The target was small ribosomal subunit protein bS6 from Buchnera aphidicola subsp. Baizongia pistaciae.

Target sequence: MRHYEIILLIHPDCSEKLPIMIEKFKKLVIGYKGRIHRLEDWGRRQLAYSINKLHKAHYFLMNIEVPSNCIQDLSNTFRYDDLVIRNIIMHVKKSVTEISPMLKSKEDKLDKKDRVVVS

Starting minibinder sequence: GEKAEAAYREAKAVLAQLANHKSKRARKIRKAAFKAIRILKGIDYEEEPPEGESDEEQERKAAEKLIEIFKDNPKILKRLEELYRELFGQ

The predicted pose of the binder on its target:
Amino acid sequence: MRHYEIILLIHPDCSEKLPIMIEKFKKLVIGYKGRIHRLEDWGRRQLAYSINKLHKAHYFLMNIEVPSNCIQDLSNTFRYDDLVIRNIIMHVKKSVTEISPMLKSKEDKLDKKDRVVVS
Amino acid sequence: GEKAEAAYREAKAVLAQLANHKSKRARKIRKAAFKAIRILKGIDYEEEPPEGESDEEQERKAAEKLIEIFKDNPKILKRLEELYRELFGQ
Repeated sequence: MRHYEIILLIHPDCSEKLPIMIEKFKKLVIGYKGRIHRLEDWGRRQLAYSINKLHKAHYFLMNIEVPSNCIQDLSNTFRYDDLVIRNIIMHVKKSVTEISPMLKSKEDKLDKKDRVVVS
Repeated sequence: GEKAEAAYREAKAVLAQLANHKSKRARKIRKAAFKAIRILKGIDYEEEPPEGESDEEQERKAAEKLIEIFKDNPKILKRLEELYRELFGQ
């Protein structure tokens, strides 16, 4: 079991299909007895350069904990999904998603909630 | 703070866009972005090997975006400007 952060760039005009796509990815993770620690919808964002004449993409982030063979299946799933125009899968050697220093949680409360709701 | 969190997210957005570039330039750019994130947030990432493209102009634009993202962090900015000069000259 290793921690991964995945960022998906999805075709900007296909946001209504996102829930179905995300459920497919979640089921794959759960099927490997993995865990989903965080999902973040970053919305449509400007690209640094165009991809296939697209200037924006819908960005979606997943923090998961899975065995390495699950990552192979996820990578293939992303590769064959026409709506996923890019993906990056990063192994997290030091997981931040599970870091919960008790002293820092009080500071985070005082500085407004800077949790996953930022976007 | 908020600026650090925004830079962290923006750097990851650039990394994701550049993820399929297989050139030596792209690998160095992604490595520099991962180092920047390690300096800023203390997070160590390791990527999967990329497939696909090589395009110097797209890679240059990605590097320029990273410089803009980290312009207020002198340690990171110095590293990115040195890399930019190495990869693209001047």

All structures and changes in binding described here were predicted, not measured.

The first design introduced L18->F into the binder's first helix and was expected to raise affinity for the target. Both side chains only grazed target Y49, and binder E53 lost its salt bridge to target R86, so the contacts did not explain the gain. The mutation was kept in the parent sequence, the best design so far and the basis for the next.

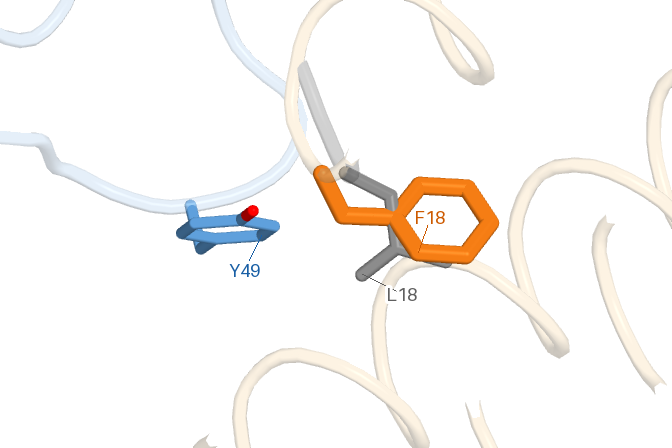
L18->F beside target Y49, with the old side chain in gray, the new one in orange and target residues in blue. These views use one predicted model apiece and draw its polar contacts as dashes; only those that persist from model to model count as bonds in the text.

Computed against the parent sequence, the combination of A13->Q, F34->W, D44->W and E53->A was strongly negative for binding. Binder A13 had rested against target Y59, F34 against target M90, and D44 had formed a salt bridge with target K93. Larger side chains may have crowded these sites, but the binder could not be placed reliably, and no single mutation could be blamed.

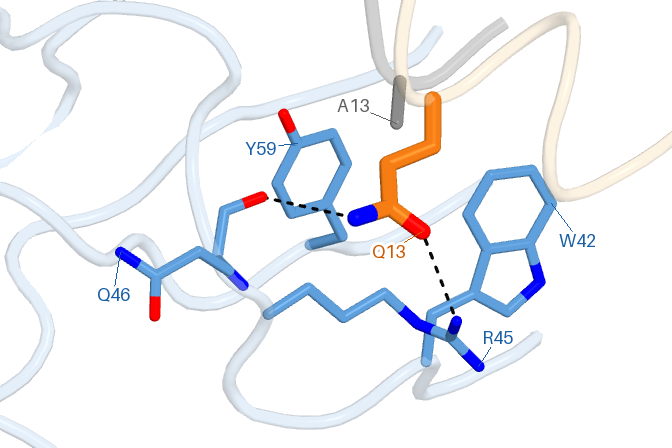
A13->Q with target W42, R45, Q46 and Y59.

The design with E10->Y, K12->L, A19->Q and E51->Q looked, in prediction, like a far worse binder than the parent sequence. Binder E10, K12 and E51 had formed salt bridges with target R45, E5 and R79, respectively, which neutral replacements could not preserve. Binder Y10 still lay against target R45, and L12 against target I7, but the pose shifted. The new packing probably failed to make up for the lost charge pairing.

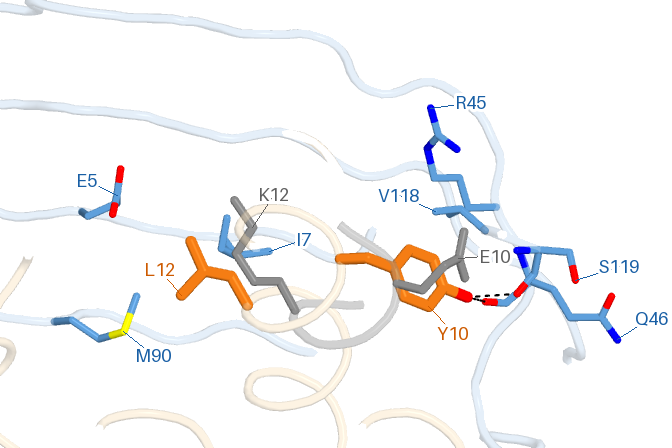
K12->L and E10->Y with target E5, I7, R45, Q46, M90, V118 and S119.

Together, A13->W, L15->Q, D44->Q and E47->I were expected to lower affinity sharply. No dependable model of the complex emerged. Binder L15 and E47 had made only glancing contacts, so likelier causes were a bulky tryptophan where alanine had met target Y59, or removal of the negative charge facing target K93.

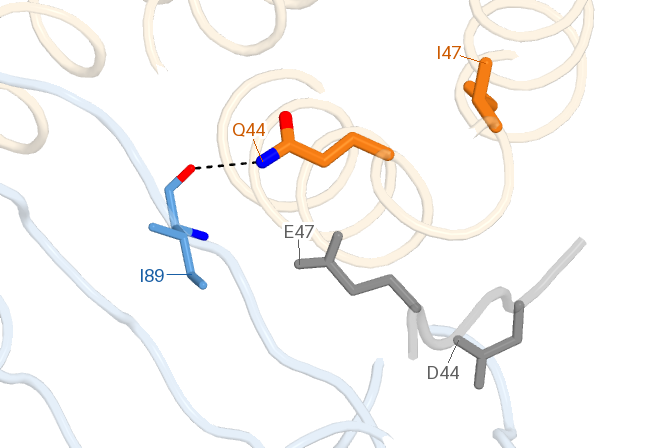
D44->Q and E47->I with target I89, the old binder overlaid on the new pose.

Q17->E alone, in the first helix, was computed to be strongly negative for binding relative to the parent sequence. Binder Q17 had nestled among target L9, L47, A48, Y49 and I51, hydrogen bonding to the backbone of A48 and Y49. Glutamate gained a hydrogen bond to target Y59 but gave up L9, I51 and the bond to the Y49 backbone. In this background, the largely nonpolar pocket may have accommodated a neutral amide more easily than a charge.

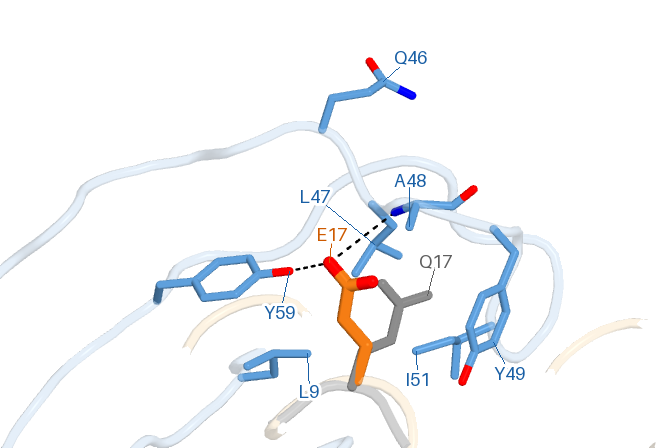
Q17->E among target L9, Q46, L47, A48, Y49, I51 and Y59.

With Y8->L, A13->K, A16->V and E46->T, the modelled design looked like a worse binder than the parent sequence. Binder V16 reached more of the target than alanine had, and T46 preserved the backbone pairing with target H91. However, binder K13 put a positive charge near target R45, which lost its salt bridge to binder E10. Repulsion may have outweighed the added packing.

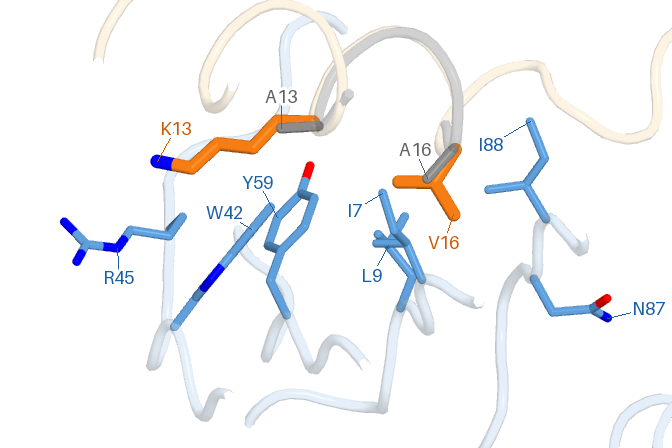
A16->V and A13->K with target I7, L9, W42, R45, Y59, N87 and I88.

The mutations L15->I, Q17->E, A19->S and E48->L were jointly expected to lower affinity. Binder S19 added a hydrogen bond to the backbone of target N87, while I15 and L48 behaved much like the residues they replaced. Binder E17 again lacked glutamine's contacts with target L9 and I51, a plausible contributor to the decline.

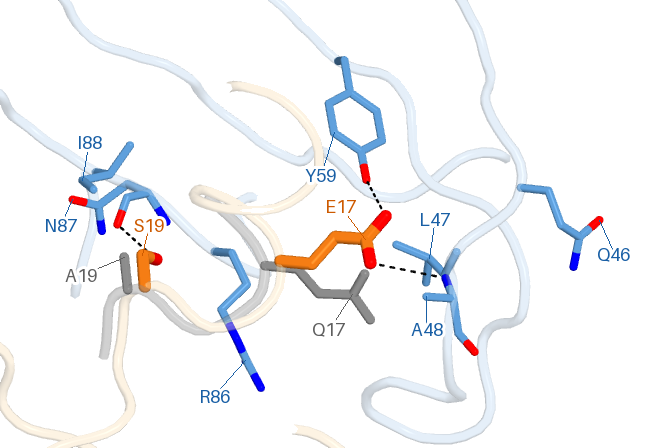
Q17->E and A19->S with target Q46, L47, A48, Y59, R86, N87 and I88.

Computed against the parent sequence, Q58->E in the third helix was positive for binding. Both side chains leaned on target Y49, so no new contact accounted for the result. Because the two are nearly the same size, a longer-range electrostatic effect was one possibility. E58 joined F18 in the parent sequence.

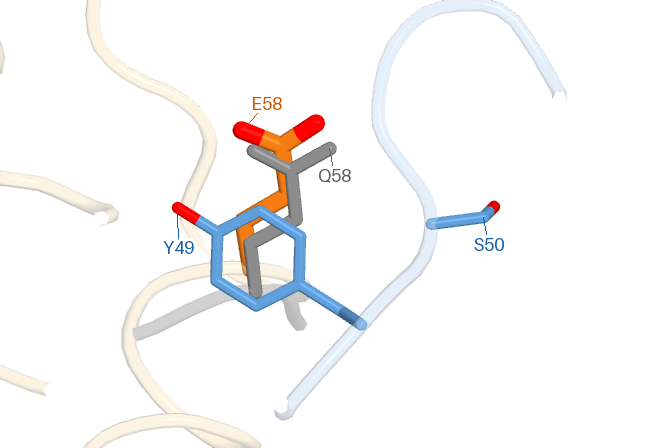
Q58->E beside target Y49 and S50.

The design combining Q17->E, A19->S, D44->E and E47->V looked like a slightly better binder than the parent sequence in prediction. Binder E47 had only brushed target I89, whereas V47 settled against target I88 and M90, a nonpolar surface suited to valine. Binder S19 again bonded to the backbone of target N87, and E44 traded the salt bridge with target K93 for added backbone pairing with K94. These gains may have offset a cost of E17, although no contribution was isolated. All four mutations were carried forward.

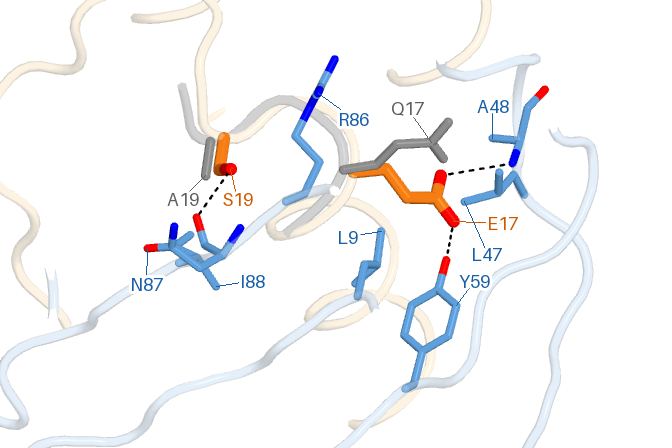
Q17->E and A19->S with target L9, L47, A48, Y59, R86, N87 and I88.

R9->L in the binder's first helix was expected to lower affinity. Leucine maintained the contact with target W42 and removed a positive charge near target R45, so the local contacts offered no clear reason for the loss. Arginine's long side chain and flat, charged tip may simply have suited the tryptophan ring better.

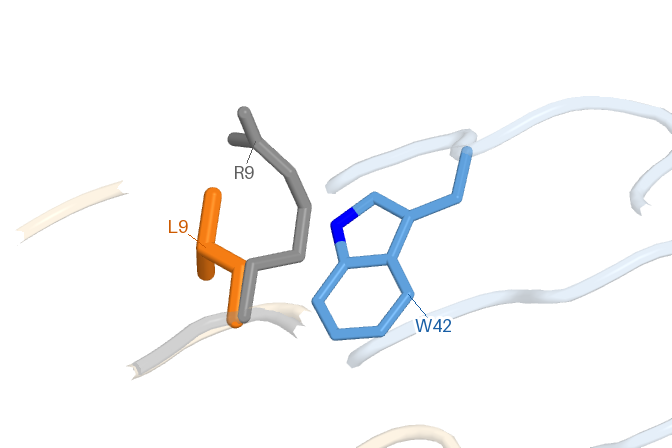
R9->L beside target W42.

The set Y8->K, S19->A, H21->I and K41->Y was computed to be strongly negative for binding versus the parent sequence. Binder A19 still touched target I88 but had no hydroxyl to bond with the backbone of target N87. The other mutated residues had scarcely met the target. The missing hydrogen bond may have contributed, but did not clearly account for so large a drop.

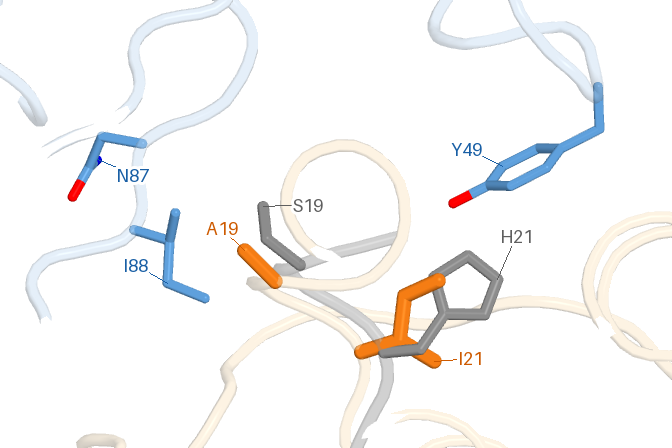
S19->A and H21->I with target Y49, N87 and I88, the old binder overlaid on the new pose.

As modelled, the Y45->H design looked like a much worse binder than the parent sequence. On the binder's strand, Y45 had hydrogen bonded to target E5 while lying against target M90 and V92. Histidine retained the hydrogen bond but no longer reached V92, and neighbouring binder E44 lost its backbone pairing with target K93. This suggested that the larger ring helped seat the strand.

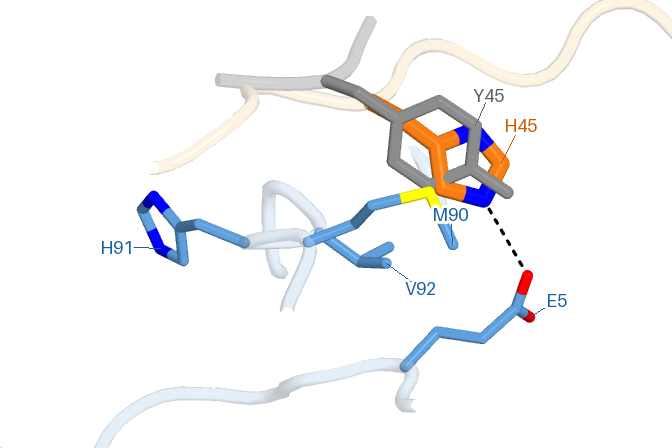
Y45->H with target E5, M90, H91 and V92.

E58->Q in the binder was expected to lower affinity greatly. Contact with target Y49 persisted, again leaving the cause unclear. Still, this exchange had now been tried alone in both directions, and both comparisons favored glutamate.

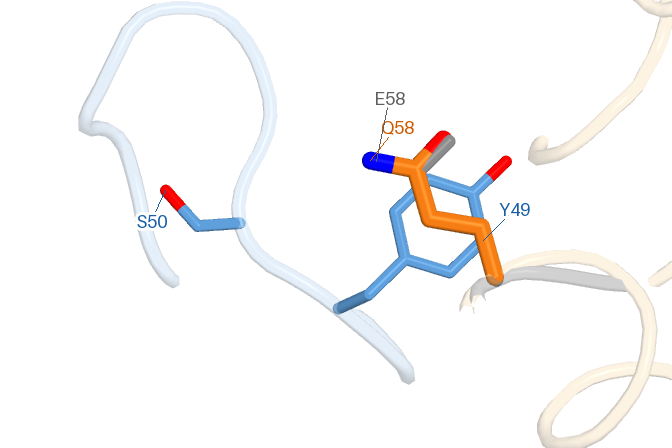
E58->Q beside target Y49 and S50, the old binder overlaid on the new pose.

Computed against the parent sequence, K41->L in the second helix was strongly negative for binding. Binder K41 had only skimmed target V96, and the leucine design could not be positioned with confidence. The contacts did not explain this, though the lysine may have mattered to the binder's own structure.

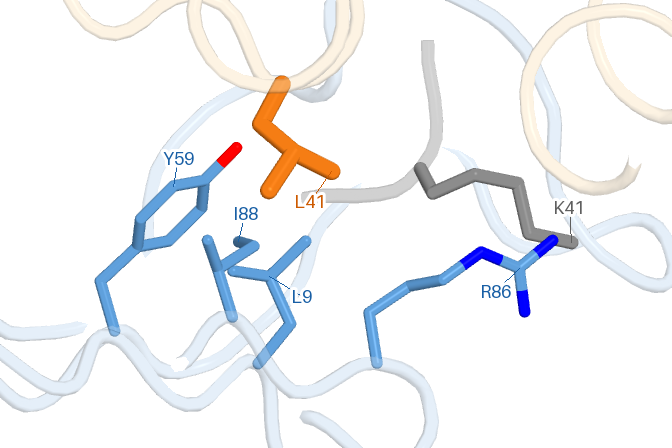
K41->L with target L9, Y59, R86 and I88, the old binder overlaid on the new pose.

The best design overall carried Q17->E, L18->F, A19->S, D44->E, E47->V and Q58->E. It was predicted to bind far better than the starting minibinder, with a confidently modelled interface.

Final sequence: GEKAEAAYREAKAVLAEFSNHKSKRARKIRKAAFKAIRILKGIEYEVEPPEGESDEEEERKAAEKLIEIFKDNPKILKRLEELYRELFGQ

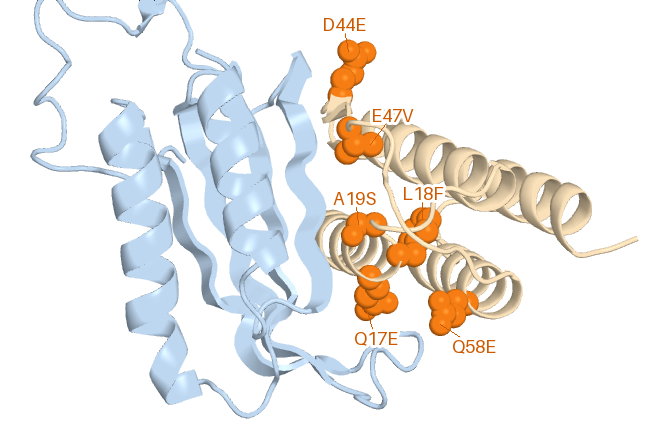
The final complex, with the target in pale blue, the binder in pale orange and side chains that differ from the start as orange spheres.

Against this target, the predictions favored an interface carried by the binder's first helix, the following loop and a short strand. On the helix, they preferred arginine at 9 against target W42, an acid at 10 opposite target R45, a base at 12 opposite target E5, and small residues at 13 and 16 against target Y59 and I7. In the loop, polar S19 and N20 supplied hydrogen bonds to target N87 and R86. The strand paired with the backbone of target H91, K93 and K94, while tyrosine at binder position 45 and a small nonpolar residue at 47 covered target I88, M90 and V92. Several of these preferences rested only on grouped mutations or modelled contacts.

Single mutations supported binder R9, F18, K41, Y45 and E58, often without an evident contact to explain why. Glutamate at 17 was unfavorable alone and came through in only one combination. The predictions argued against bulk or positive charge at binder position 13, stripping the helix of its salt bridges, shrinking the ring at 45, and assuming that a residue with little target contact was free to change.